# Reading the interface between a minibinder and Immunity protein 22

Our target was the bacterial Immunity protein 22: MFLEEDDDRFDRVHLWLGTVTDSEDQYEQYFEQDSLPEGVFCPFCKDIGLDEEYDEDYIGIIPLFPKVFSLNKLLVEAAIDESELPAVKAKCKELGITKGNAVLWYSDPDLKISPDKKYNGLTYIGEFRGD

The starting design was a minibinder of 75 residues: LPPKKDRYEFEAKNFRELYRKMKEWGLRPEEIGEDFLLYVWDEDERRWLPPATKHLFRYLGRDGRPVRIIIERRR

This is the structural model for those sequences.
């Protein structure tokens, strides 16, 4: 057996949170890449600056809507190490985020994500040590 | 929506496959840890891990290898 889990035990994870009012189908379309022509990338890829398909093995697309939940409940779904929770909560306080209904995380340590725009209506929180 | 079962035993290779299966079964993510518990099989230790979502993060998406999962209604 090739032990591929030995490569990076402390993956870096990008985290987005927010409150989405779209339908679940509309929300999911942002990430759909199987039906696209070759060389055409989904809106998520374009927004994060990928010139390739995102890796479905390293993404969490977690819609909790339509209900809105506390930040603590959202963070159960985040793929971040427990030691990072104070930093995540501090950033969320700075951003005014106390609740939401969607969690998105993506592990790619080579990406630099702009915090200055929304991603499918979500706010970029930061890059944290992965769980 | 089909009626929820008391127990699902299946494999998934990543979170996207996991949540697509849950959607087909009418299981919502927020029900995990509430009405339902999720267990992950640990191939190295040959046992079911205690129920916690964080175990998924350790095993899912690692080169697309299927992970054995049980989701069952809390008693």
């Amino acid at each position: 057996m090739f032990l591929e889990e030995d490569d990076d035990r402390f993956d870096r994870v990008h985290l987005w949170l927010g409150t989405v009012t779209d339908s679940e189908d509309q929300y999911e379309q942002y990430f759909e890449q199987d039906s696209l022509p070759e060389g055409v990338f989904c809106p998520f890829c374009k927004d994060i600056g990928l010139d390739e398909e995102y890796d479905e093995d390293y993404i969490g697309i977690i819609p909790l809507f339509p209900k809105v939940f506390s930040l603590n409940k959202l963070l159960v779904e985040a793929a971040i190490d427990e030691s990072e929770l104070p930093a995540v909560k501090a950033k969320c306080k700075e951003l005014g985020i106390t609740k939401g209904n969607a969690v998105l995380w993506y592990s790619d340590p080579d990406l630099k994500i702009s915090p200055d725009k929304k991603y499918n209506g979500l706010t970029y929180i930061g890059e944290f040590r992965g769980d | 929506l089909p009626p929820k079962k008391d127990r699902y035993e299946f494999e998934a290779k990543n979170f996207r496959e996991l949540y697509r299966k849950m959607k087909e079964w009418g299981l919502r993510p927020e029900e995990i840890g509430e009405d339902f518990l999720l267990y992950v099989w640990d191939e190295d230790e040959r046992r079911w891990l205690p129920p916690a979502t964080k175990h998924l993060f350790r095993y899912l998406g690692r080169d697309g290898r299927p992970v054995r999962i049980i989701i069952e209604r809390r008693r």

The site combined acidic target residues, including D25, E28, E32, E56 and D57, with nonpolar ones such as I61, I62 and W105. The binder's first helix presented F15, R16, Y19 and K23, with loops making contacts on either side, while its second helix approached target A79 and D131.

All structures and binding effects here were computed from modelled interfaces, and none was measured. Each candidate added mutations to the working design, meaning the best binder so far.

## The two helices and their neighboring loops

We begin with F15->M, K23->S and R28->F, which together were predicted to be very harmful. Binder F15 had rested against target W105, K23 had formed a salt bridge with target D25, and R28 had hydrogen-bonded to the backbone of target F65. The candidate could not be placed reliably. Removing positive charges opposite an acidic surface was a plausible cause, though no single mutation could be blamed.

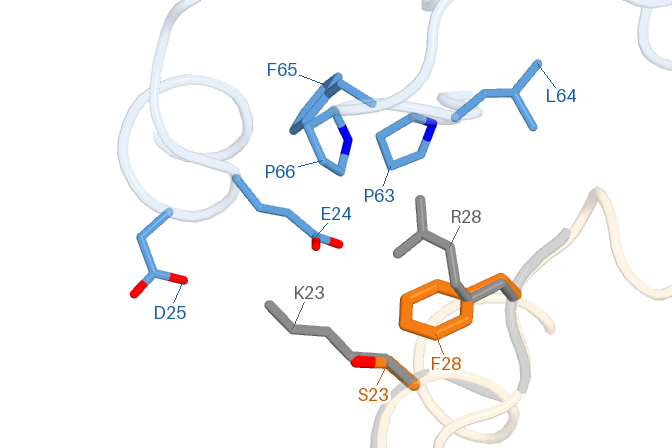
R28->F and K23->S laid onto the earlier pose near target E24, D25 and P63 to P66, with old side chains gray, new ones orange and target residues blue. Each close-up shows one of several predicted models, with close polar atoms joined by dashes; the description keeps to bonds found in a majority of the models.

The pair K54->Q and F57->N was computed to be favorable and entered the working design. Binder K54 gave up a salt bridge with target E82, and the glutamine only grazed target D131. Binder F57 had spread across target E77, A78, A79, W105 and D131. The smaller asparagine stayed against A79 and D131 and hydrogen-bonded to the latter. A polar group may have suited that acidic neighbor better, although the mutations were not tested separately.

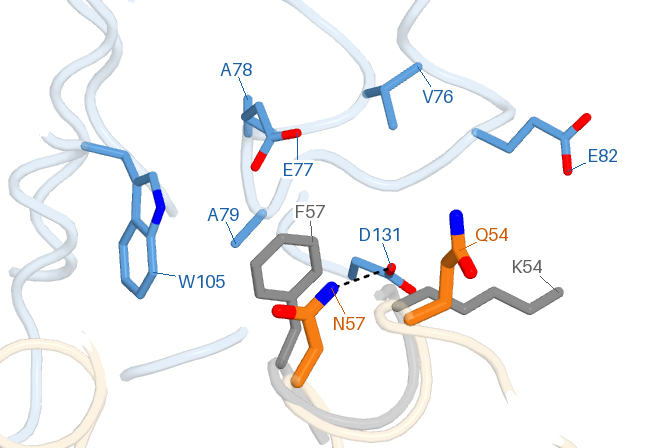
F57->N and K54->Q with target E77, A78, A79, E82, W105 and D131.

Next, K5->R, W25->F and D63->G were predicted to diminish binding, and were dropped. None of the original residues had a persistent target contact. Binder G63 gained a backbone hydrogen bond to target D57, so the contacts did not explain the decline.

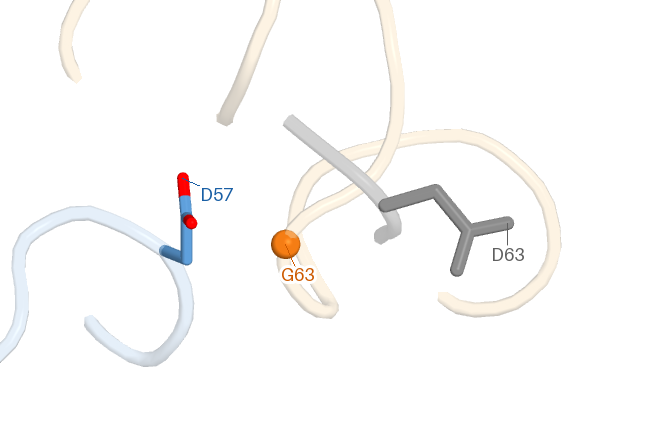
D63->G near target D57, with the old binder laid onto the new pose.

Combining F15->Y, R20->K and N57->V was predicted to destabilize the complex. Binder Y15 still lay against target W105, while position 20 switched its salt bridge from target E56 to D34. Binder V57 met target F10 and W105, but its side chain could not hydrogen-bond to D131. Those altered polar contacts may have outweighed the new packing, and the working design stood.

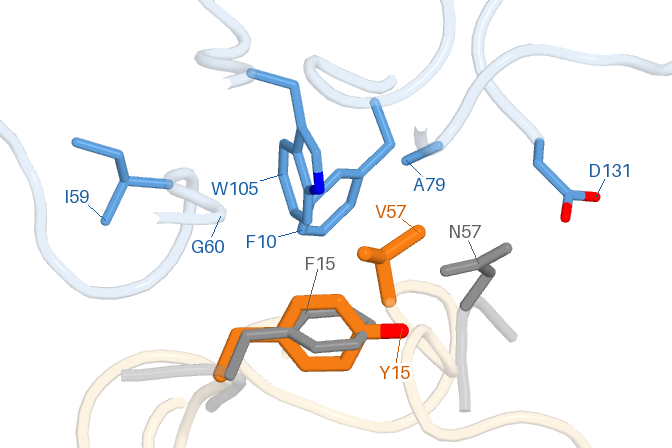
N57->V and F15->Y with target F10, A79, W105 and D131.

For N14->E with K23->R, the computed effect was strongly unfavorable. Binder N14 had hydrogen-bonded to target D57 and the backbone of E56, and binder K23 had paired with target D25. No dependable arrangement emerged. Since arginine preserved the charge at 23, the likelier problem was a glutamate placed beside target acids, but that remained an inference.

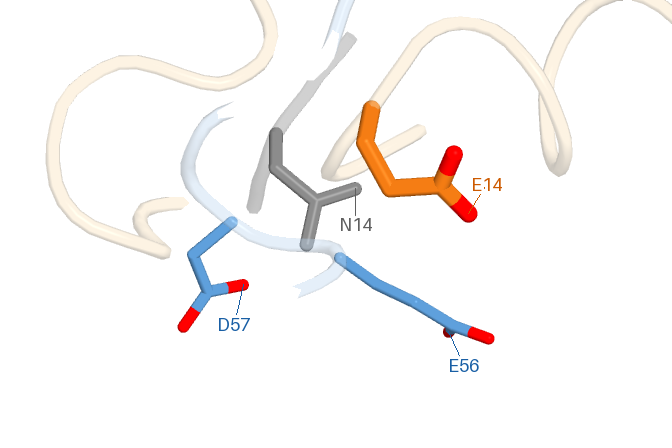
N14->E beside target E56 and D57.

The loop mutations L60->F and R62->A were predicted to be harmful. Binder L60 had brushed target F10 and D57, whereas phenylalanine found no lasting partner. Binder R62 had leaned on target F10, and alanine lay against target D7 instead. A long, positive side chain may have better suited this mix of aromatic and acidic residues.

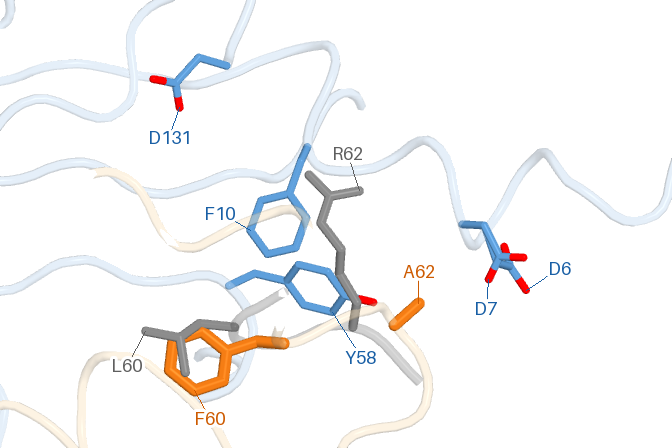
R62->A and L60->F with target D6, D7, F10, Y58 and D131.

In the first helix, R16->Y and Y19->H were predicted to diminish binding sharply. Binder R16 had formed a salt bridge with target E28 while lying along E56 and I61, and binder Y19 had covered target I62 and P63. With no trustworthy pose to inspect, we could only suspect the lost charge, the smaller and more polar ring at 19, or both.

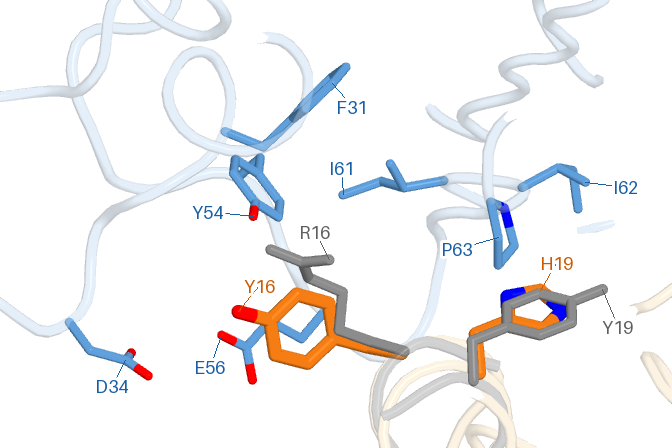
R16->Y and Y19->H with target F31, Y54, E56, I61, I62 and P63.

A candidate carrying E30->V and L60->M was computed to be unfavorable. Binder position 30 moved from target F65 and P66 to F69, and binder M60 only skimmed target D57. Elsewhere, binder N14 and N57 lost their hydrogen bonds to the target's E56 backbone and D131, respectively. Other bonds formed, so the cost may have come from a wider shift in fit.

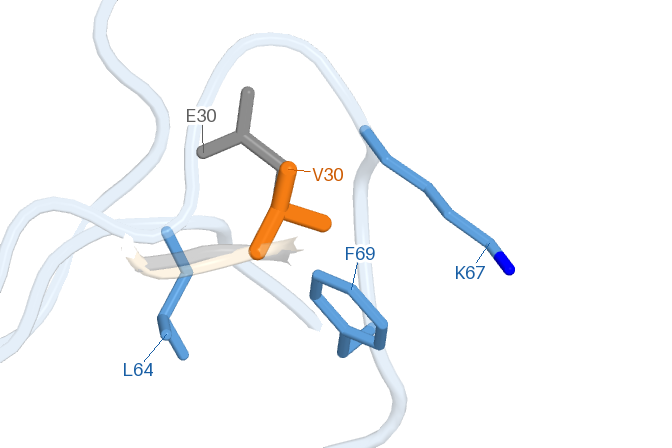
E30->V near target L64, K67 and F69, with the old binder laid onto the new pose.

Together, R28->H, N57->Y and R62->E were predicted to destabilize the complex severely. Binder R28 had engaged target E24 and the L64 backbone, N57 had bonded to target D131, and R62 had rested on target F10. The new placement was too uncertain to read. Both the more negative charge and the bulk at 57 were possible causes.

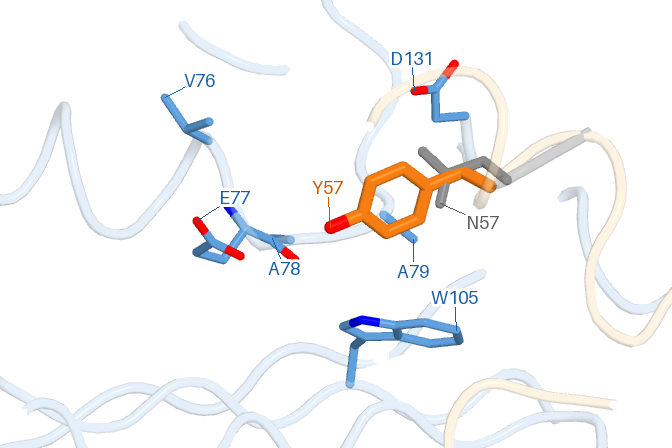
N57->Y laid onto the earlier pose, among target V76 to A79, W105 and D131.

## The first helix and the acidic surface

On its own, K23->H was predicted to be very harmful. Histidine touched and hydrogen-bonded to target E24, but the lysine's salt bridge with target D25 disappeared, as did hydrogen bonds from binder R28 and N57. This suggested that a short, mostly neutral ring could not replace lysine's reach and charge.

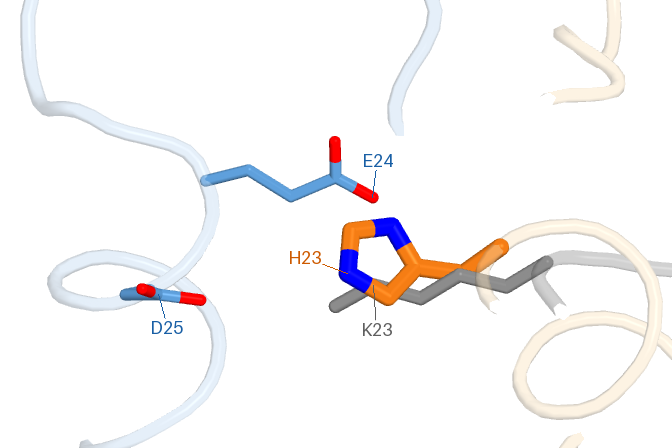
K23->H beside target E24 and D25.

Then came K13->R, R16->Y and D63->G, computed to be strongly unfavorable. Binder K13 had paired with target D57 and R16 with target E28, while binder D63 had no regular partner. As with the previous candidate containing R16->Y, no credible pose emerged, which cast suspicion on that shared mutation.

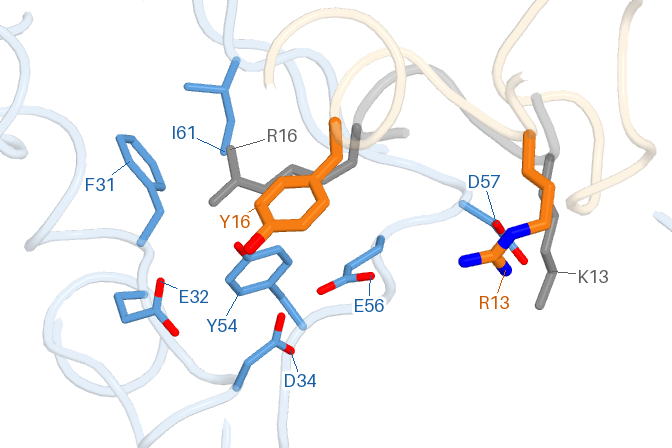
R16->Y and K13->R with target F31, E32, E56, D57 and I61.

The set K13->R, F36->Y and Q54->K was predicted to boost binding and was carried forward. Binder R13 only brushed target D57, where lysine had made a salt bridge. Binder position 36 stayed clear of the target, and the restored K54 grazed target D131 as glutamine had. These contacts explained little. The benefit may have been indirect, since binder R16 gained a salt bridge with target E56, and binder Y19 and P29 settled against target I61 and I62, respectively.

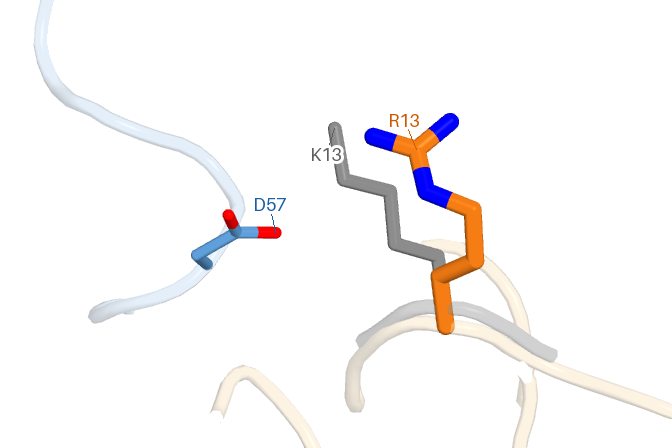
K13->R beside target D57.

The single mutation R16->H was predicted to destabilize the complex greatly. Arginine had bridged to target E28 and E56 while lying against I61, and with histidine the binder could not be positioned with confidence. Here position 16 was isolated, supporting the idea that it needed both a positive tip and a long stem.

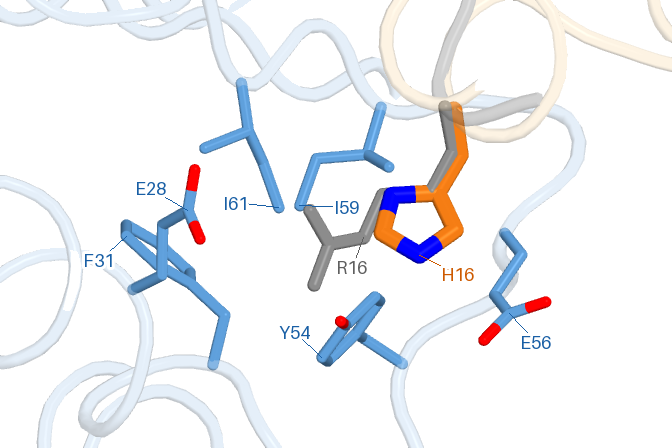
R16->H with target E28, F31, Y54, E56, I59 and I61.

## The loops around the site

Introducing R13->A, E30->D and R62->V was predicted to diminish binding markedly. Binder position 13 kept its faint contact with target D57, and position 30 slid from target F65 and P66 to F69. Binder R62 had rested on target F10 and hydrogen-bonded to the D131 backbone, whereas valine merely grazed target Y58. Binder R16 and Y19 also lost contacts, so the disturbance seemed to reach the first helix.

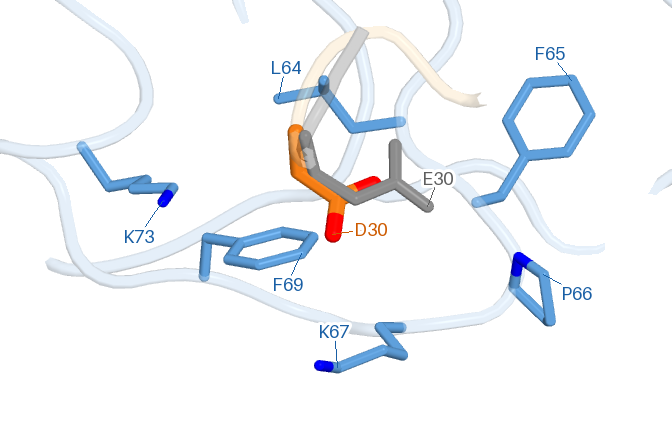
E30->D with target L64, F65, P66, K67, F69 and K73.

Taken alone, D63->G was computed to be unfavorable. The aspartate had sat near the like charges of target E5 and D7, so removing it might have seemed attractive. Yet glycine made only a glancing contact with target D57, and binder Y19 lost touch with target I61. Perhaps glycine loosened the loop, which would fit the decline of every candidate that carried it.

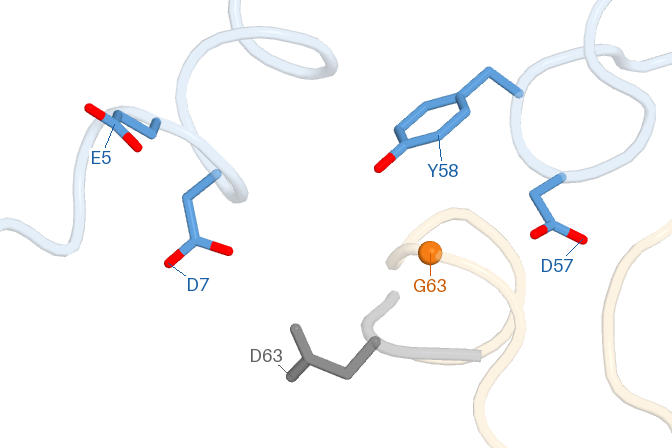
D63->G with target E5, D7, D57 and Y58.

The mutation P51->Q was predicted to be helpful and joined the working design. Neither residue contacted the target consistently, so the effect was presumably indirect. Binder R28 gained packing and a backbone hydrogen bond at target P63, and binder N57 bonded to the backbone of target D131. In exchange, binder R16 and R28 lost salt bridges to target E56 and E24, respectively, and binder P29 left target I62.

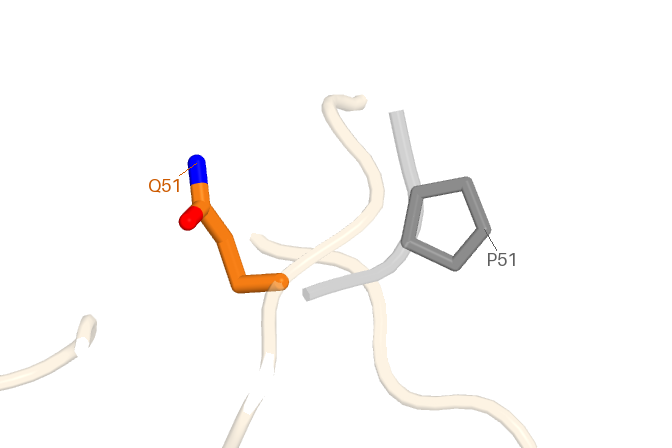
P51->Q, with the old binder laid onto the new pose and no target residue close enough to draw.

## The interface as a whole

That candidate was the best overall: LPPKKDRYEFEARNFRELYRKMKEWGLRPEEIGEDYLLYVWDEDERRWLPQATKHLNRYLGRDGRPVRIIIERRR

It carried K13->R, F36->Y, P51->Q and F57->N. Its interface was modelled with confidence and computed to be far more favorable than the starting one.

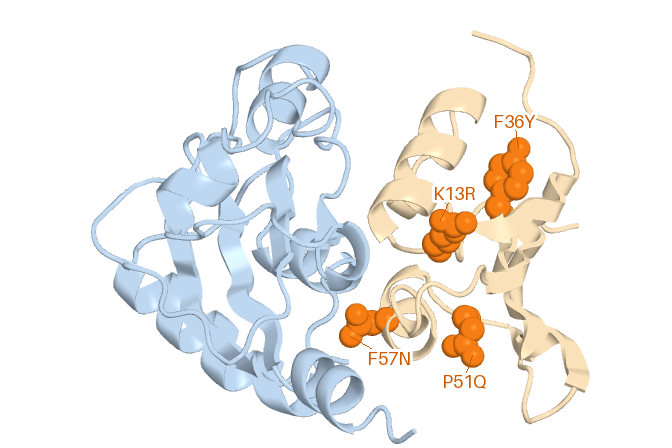
The whole final complex, with the target pale blue, the binder pale orange and side chains that differ from the start as orange spheres.

So what did this target want? The predictions favored long, positive binder side chains facing its acids. The clearest cases were R16, which ended paired with target E28 and E32, and K23, although its bridge to target D25 was absent from the final model. Binder R20, R58 and R62 added further salt bridges.

The favored design also kept aromatic F15 on target W105 and Y19 on target I61 to P63, with binder R28 bonding to the nearby target backbone and E30 lying against target F65. Small, neutral hydrogen-bonding residues appeared to suit binder positions 14 and 57, beside target D57 and D131. The evidence for these positions came from combined mutations.

The predictions argued most directly against histidine at binder positions 16 or 23 and glycine at 63. More tentatively, they disfavored an acid at 14, tyrosine at 16, nonpolar or aromatic residues at 57, and giving up the arginines at 28 and 62.